Design review of a minibinder against a bacterial cytochrome c domain-containing protein

A tryptophan lying on a strand, near proline-rich loops, marked the site on this bacterial cytochrome c domain-containing protein. Every structure here, and every gain, loss or lack of change, was a computed estimate rather than a measurement.

Target: MSRRTTFLMGVTLSLIMLAPCAMQAADPSPAAKKAAKGGAGAKLQRGKYLVKIAGCNDCHTAGYMATAGKVDEKQWLMGDTMGWRGPWGTTYGVNLRVYFDKITEDQWVKIARAIETRPPMPWFALREFTDQDLRAVHAYVKSLGPAGGPAPAYVPPDKEPKPPFAQFPSPPPAKK

Starting binder: DIFDYLFKSYGGELTIYNSDGDEIYLTLFPLKNGFVKARIKDKNGVREITLPARSFFYLIKLLA

Predicted starting complex, target first:
């Protein structure tokens, strides 16, 4: 006179509980490895092309213009000591290899979309790059590795820089 | 592009202070078809050349 409800253990389908997705990924195929290598190589080739045609070496590589581009790639983008002076003060082509060593691709894309530098750097031209092309430039310059020291620091308008420099016209002085 | 930016903003009368401390006066006169006439005045005299406006940066670097 006491039916204990015996749970019928009728239902063990033991079919589950396979090991967790213990699918050890198969080794990538030779074709997948080749495709991955080709993709990285193509990105670096694109970055180098963009650096060349956008004129990054013109101001960021010492001697590049004076030699008609006959500068060893190992010496590219290390900055220059030629000053550009005007109402903005004096600016220099910074060492991009040191600069890009300190920032990520994602940071570079954000900077290139927002930065407004002092002249003569044409910051507005950076806006014309696609995100993919900005990343290619970063990857290429990063692949050169950091080298050299900082370019000369910005000189305020009320200070005279050391030669050589180009002096752009200043607006008439404000009357005091 | 960069020539137009700088010329329209600041004009075309530059003074280049070269590595020896000499002063070179450069005056740029825009021409039609994307060319510029450059007048270069230094201690040795005055000369003029015509070049593509996009090459003005090359000229400045060469004089410095």

The binder's first helix laid Leu6 and Tyr10 against target Phe168 and nearby prolines. Its first strand paired with target Phe165 and Gln167, while its second helix set Phe57, Ile60 and Lys61 around that tryptophan, Trp84. Each variant was made from the template, the best design up to that point.

1. Once glutamine in place of Glu13 and aspartate in place of Ser19 were introduced, the binder was predicted to bind neither more tightly nor more weakly. Strand position 13 still only grazed target Gln167 and Pro169. In the loop, Asp19 settled against target Pro164 without evident benefit, and the template stayed.

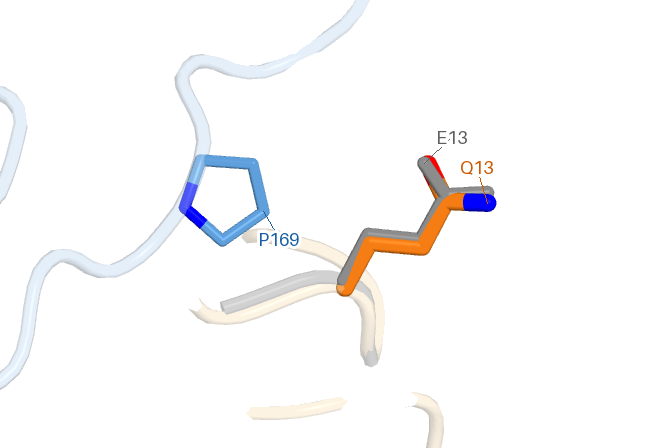
Glutamine (orange) in place of Glu13 (gray), with target Pro169 (blue). These views use one predicted model apiece and draw its polar contacts as dashes; the text goes by what most predictions agree on, which may be fewer bonds.

2. In this model, valine in place of Tyr10 and histidine in place of Lys61 appeared to leave the binder worse at binding. The short valine lost the tyrosine's hold on target Pro87, Trp88, Pro119 and Phe168. Histidine kept target Met65 and Trp84 but gave up Met82 and the salt bridge to Asp80, and the binder shifted. Either loss could have been responsible, and neither edit was kept.

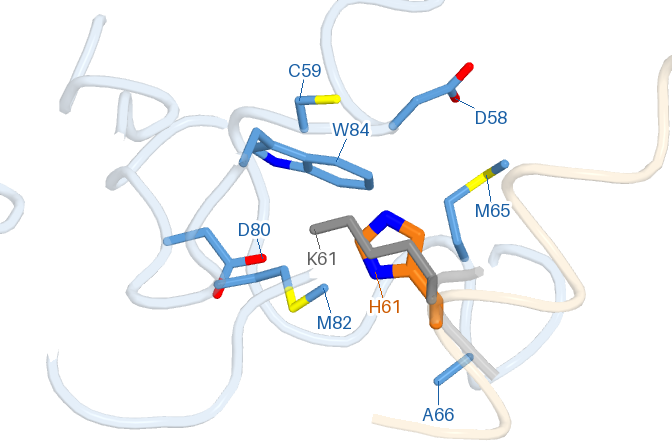
Histidine in place of Lys61, with target Met65, Asp80, Met82 and Trp84.

3. Histidine in place of Tyr5 and lysine in place of Ile60 made predicted binding far worse. Tyr5 had rested on target Phe124 and Ile60 on target Trp84, but this variant could not be placed reliably and was dropped. Burying a charge beside the tryptophan was a plausible cause, though inseparable from the other edit.

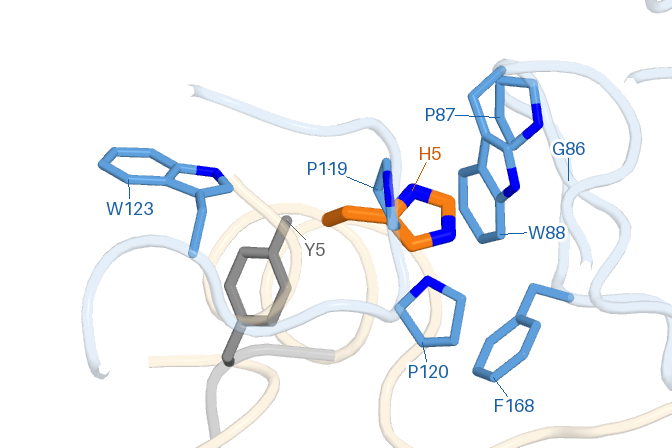
Histidine in place of Tyr5, overlaid on the earlier pose, with target Trp88, Pro119, Pro120 and Trp123.

4. Carrying phenylalanine in place of Leu14 and glycine in place of Ala64, the binder was impaired in modelled binding relative to the template. On the strand, the new ring kept target Phe168 but traded Gln167 for Pro169. The terminal glycine, lacking alanine's methyl group, only brushed target Met82, which may have contributed. Both edits were discarded.

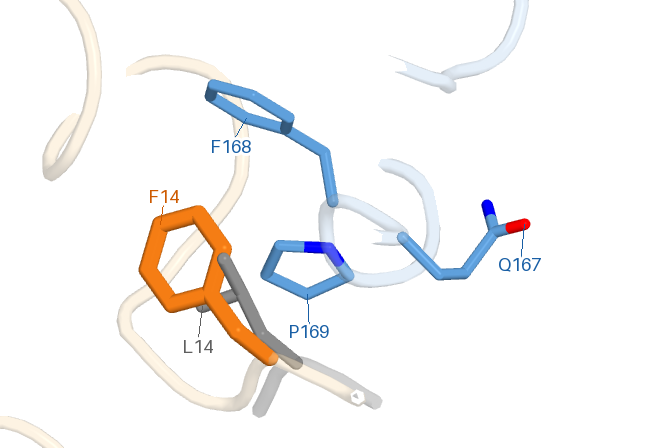
Phenylalanine in place of Leu14, with target Gln167, Phe168 and Pro169.

5. Once methionine in place of Leu6 and arginine in place of Ser19 were introduced, the design became a tighter binder in the prediction. Methionine retained leucine's contacts with target Pro120 and Phe168 and also reached Trp88 and Pro119, suggesting that a longer, flexible chain fitted better among these rings. Arg19 lay against target Pro164, which serine had hardly reached. This variant became the template.

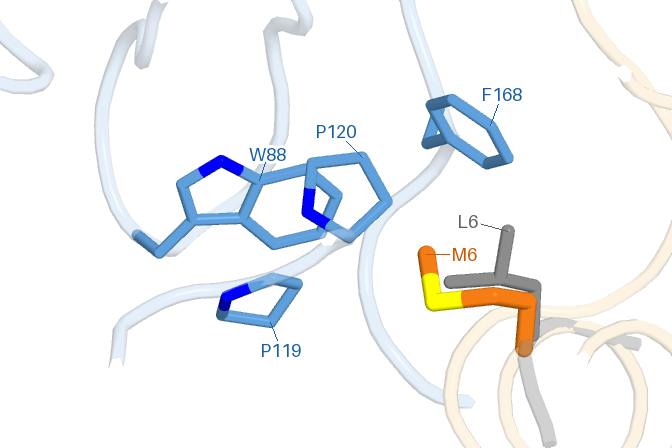
Methionine in place of Leu6, with target Trp88, Pro119, Pro120 and Phe168.

6. In the model, lysine in place of Phe57 and leucine in place of Ile60 appeared to leave binding far worse, and the pair was rejected. Phe57 had covered target Cys59, Trp84 and Pro120, with Ile60 also on the tryptophan. No dependable complex emerged. A charge probably suited this nonpolar patch poorly, although leucine's different branching could also have mattered.

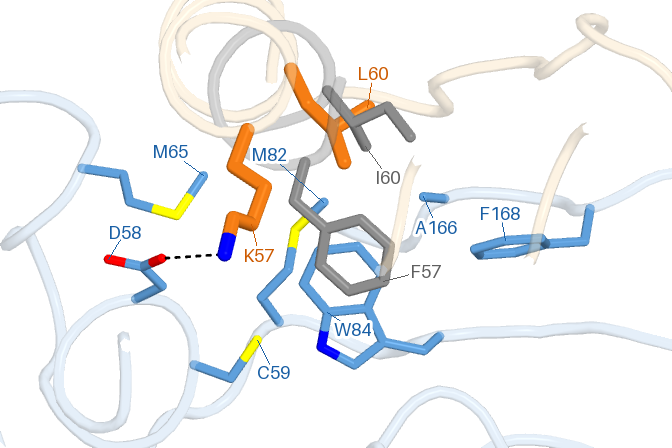
Lysine in place of Phe57 and leucine in place of Ile60, with target Cys59, Met82 and Trp84.

7. Alanine in place of Arg19 and methionine in place of Tyr58 made no real difference to predicted binding, so the template stood. Methionine took over the tyrosine's contact with target Met65, while alanine nearly let go of target Pro164. That tolerance hinted that Met6 had supplied more of the earlier gain than Arg19.

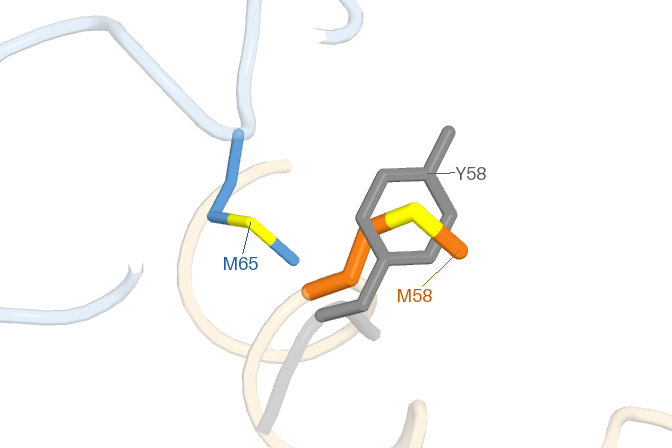
Methionine in place of Tyr58, with target Met65.

8. Carrying alanine in place of Ser9 and tryptophan in place of Ile60, the binder was severely impaired in computed binding. It found no convincing position on the target and was set aside. Ser9 had made no lasting contact, so the likelier cause was crowding where the much smaller isoleucine had met target Trp84.

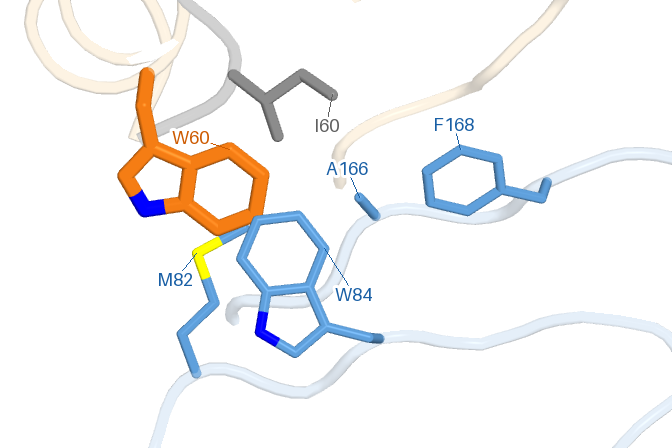
Tryptophan in place of Ile60, overlaid on the earlier pose, with target Met82, Trp84, Ala166 and Phe168.

9. Once phenylalanine in place of Tyr10 and aspartate in place of Phe56 were introduced, predicted binding became far weaker. The binder shifted, and Phe10 kept target Phe168 but lost Pro87, Trp88 and Pro119. Asp56 lost the second helix's contact with target Phe168. The missing hydroxyl, the new charge near an aromatic ring, or both could have explained this. Neither edit was retained.

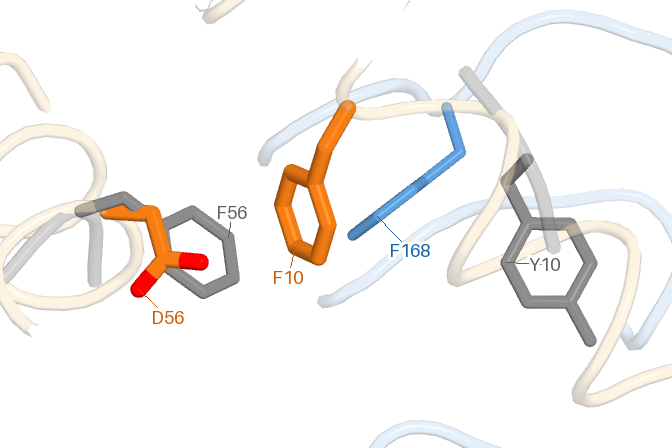
Phenylalanine in place of Tyr10 and aspartate in place of Phe56, with target Phe168 and the old binder overlaid on the new pose.

10. In this model, glutamate in place of Tyr58 and leucine in place of Ala64 appeared to leave binding far worse. Glu58 still met target Met65, and Leu64 touched target Pro164 as well as Met82, although binder Lys61 came away from that methionine. These modest changes did not explain so large a drop. The template was unchanged.

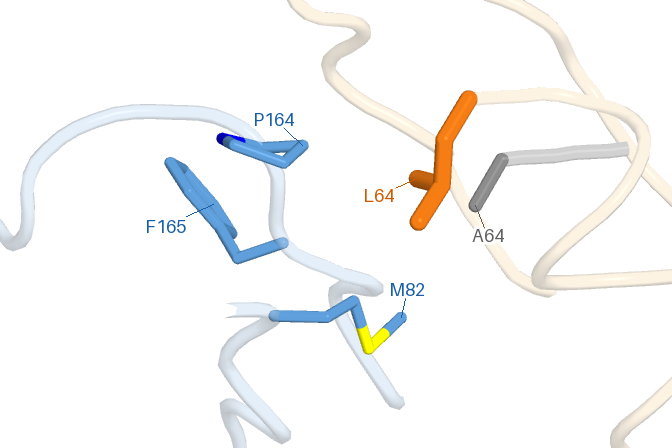
Leucine in place of Ala64, with target Met82, Pro164 and Phe165.

11. Serine in place of Asp1 and asparagine in place of Tyr5 made predicted binding worse and were not adopted. Position 1 had no stable contact in either form. The small, polar asparagine scarcely reached target Phe124, so lost aromatic packing seemed the likelier cause. Binder Phe57 also slipped off target Cys59.

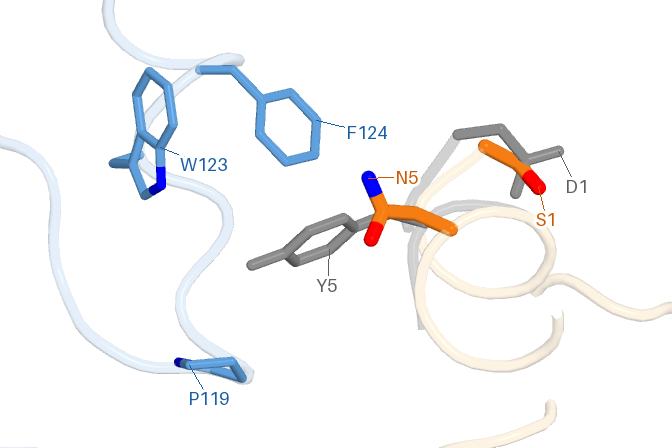
Asparagine in place of Tyr5 and serine in place of Asp1, with target Pro119, Trp123 and Phe124.

12. Carrying asparagine in place of Leu14 and methionine in place of Phe57, the binder was greatly impaired in modelled binding. Leu14 had leaned on target Phe168, and Phe57 on target Cys59, Trp84 and Pro120. The variant gave no trustworthy arrangement and was abandoned. Methionine preserved nonpolar character whereas asparagine did not, which cast more suspicion on position 14.

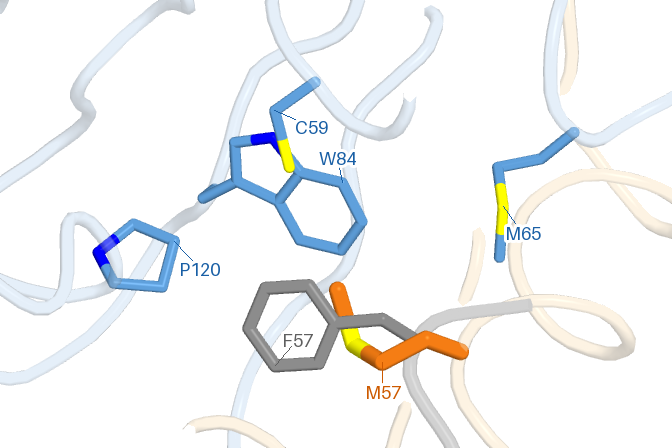
Methionine in place of Phe57, with target Cys59, Met65, Trp84 and Pro120.

13. Once threonine in place of Asn18 and methionine in place of Phe57 were introduced, the binder was predicted to bind more tightly, and it became the template. Met57 covered target Cys59, Trp84 and Pro120 as the ring had, and strand position 18 still skimmed target Pro163 and Pro164. The contacts therefore neither explained the gain nor assigned it to one edit. Methionine's acceptance here did further implicate Asn14 in the preceding variant.

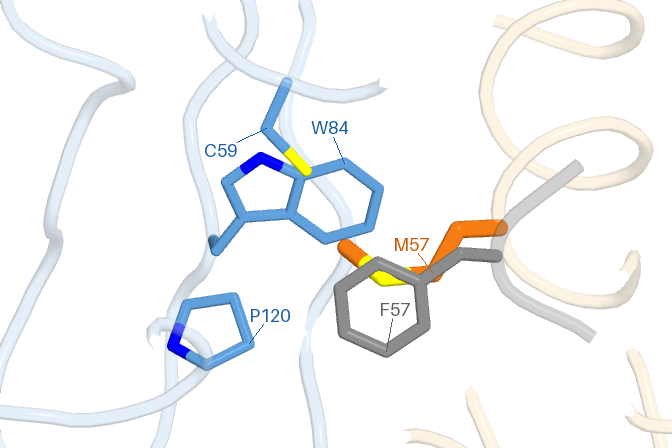
Methionine in place of Phe57, with target Cys59, Trp84 and Pro120.

14. In the model, arginine in place of Tyr17 and methionine in place of Tyr58 appeared to leave binding no better or worse, and neither was carried forward. Arg17 kept the backbone hydrogen bond to target Phe165, exchanged Gln167 for Pro163 and formed a salt bridge with Glu160. Such bridges often add little when exposed to water. Met58 again rested on target Met65.

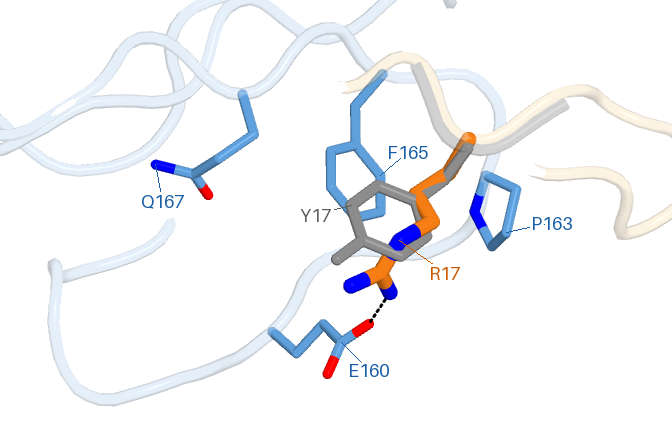
Arginine in place of Tyr17, with target Glu160, Pro163, Phe165 and Gln167.

15. Isoleucine in place of Thr15 and threonine in place of Glu23 made essentially no difference to computed binding. Position 15 bonded to target Gln167 through its backbone before and after, which probably explained the tolerance. Position 23, on the second strand, stayed out of the interface. The template remained.

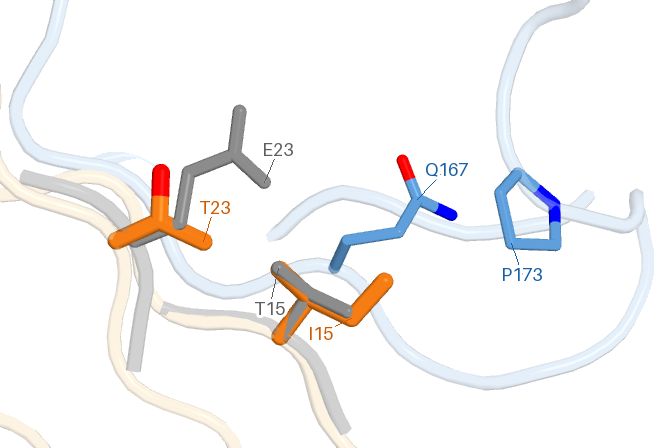
Isoleucine in place of Thr15 and threonine in place of Glu23, with target Gln167 and Pro173.

16. Carrying isoleucine in place of Thr18 and phenylalanine in place of Tyr58, the binder fell far below the template in predicted binding and was discarded. Thr18 had lightly touched target Pro163 and Pro164, and Tyr58 had lain on target Met65. Each edit removed a hydroxyl, but with no reliable structure the cause remained unclear.

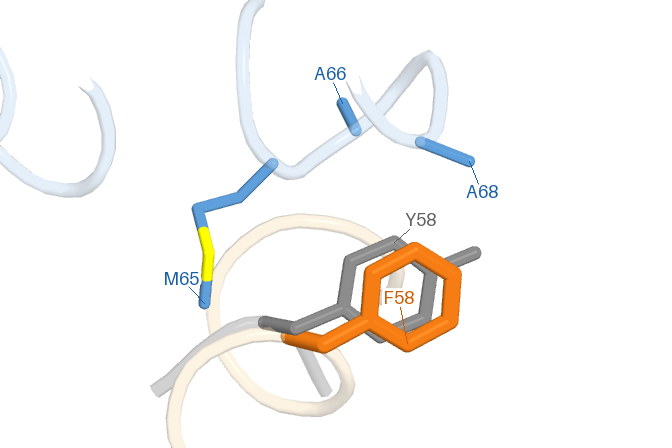
Phenylalanine in place of Tyr58, with target Met65, Ala66 and Ala68.

17. Once valine in place of Leu28 and alanine in place of Phe56 were introduced, modelled binding became neither tighter nor weaker, and the template was kept. Position 28, on the second strand, had no persistent contact either way. Ala56 gave up target Phe168 at little apparent cost, suggesting that variant 9 had suffered from something beyond losing this ring.

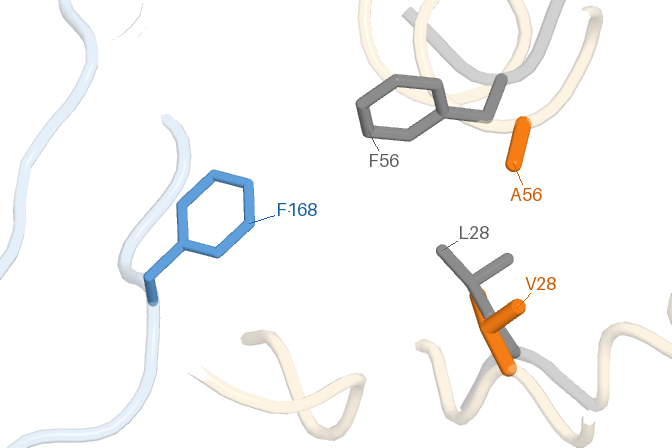
Alanine in place of Phe56 and valine in place of Leu28, with target Phe168.

The best design was variant 13, which carried Met6, Thr18, Arg19 and Met57. It had a confidently modelled interface and was predicted to bind better than the start.

Final binder: DIFDYMFKSYGGELTIYTRDGDEIYLTLFPLKNGFVKARIKDKNGVREITLPARSFMYLIKLLA

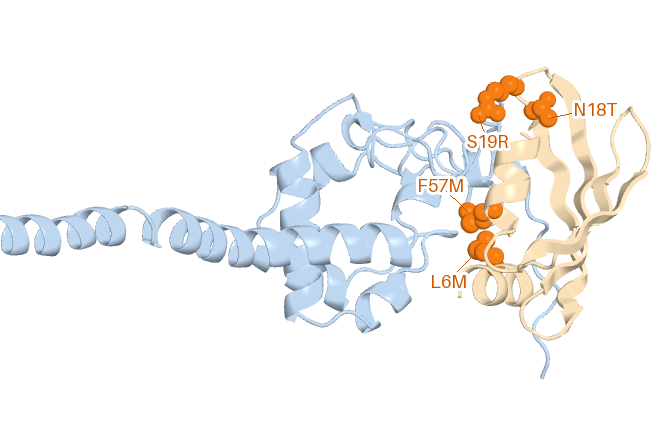
The final complex, with the target pale blue, the binder pale orange and side chains differing from the start as orange spheres.

The predictions favored nonpolar coverage of two target patches, supported by strand pairing. Around target Trp88, Pro119, Pro120 and Phe168, they favored flexible methionine at binder position 6, tyrosine at 10 and leucine at 14, with the ring of Tyr5 extending to target Phe124. Around target Trp84, they favored methionine or phenylalanine at 57, compact isoleucine at 60 and a lysine at 61 reaching target Asp80, with Ala64 against target Met82. Binder positions 15 and 17 paired through the backbone and accepted other side chains, while 19 and 56 tolerated alanine and 58 tolerated methionine.

Because the edits came in pairs, the cautions remained inferences. The predictions argued against charge at binder positions 56, 57, 58 and 60, extra bulk at 60, a polar residue at 14, and smaller side chains in place of Tyr5 or Tyr10.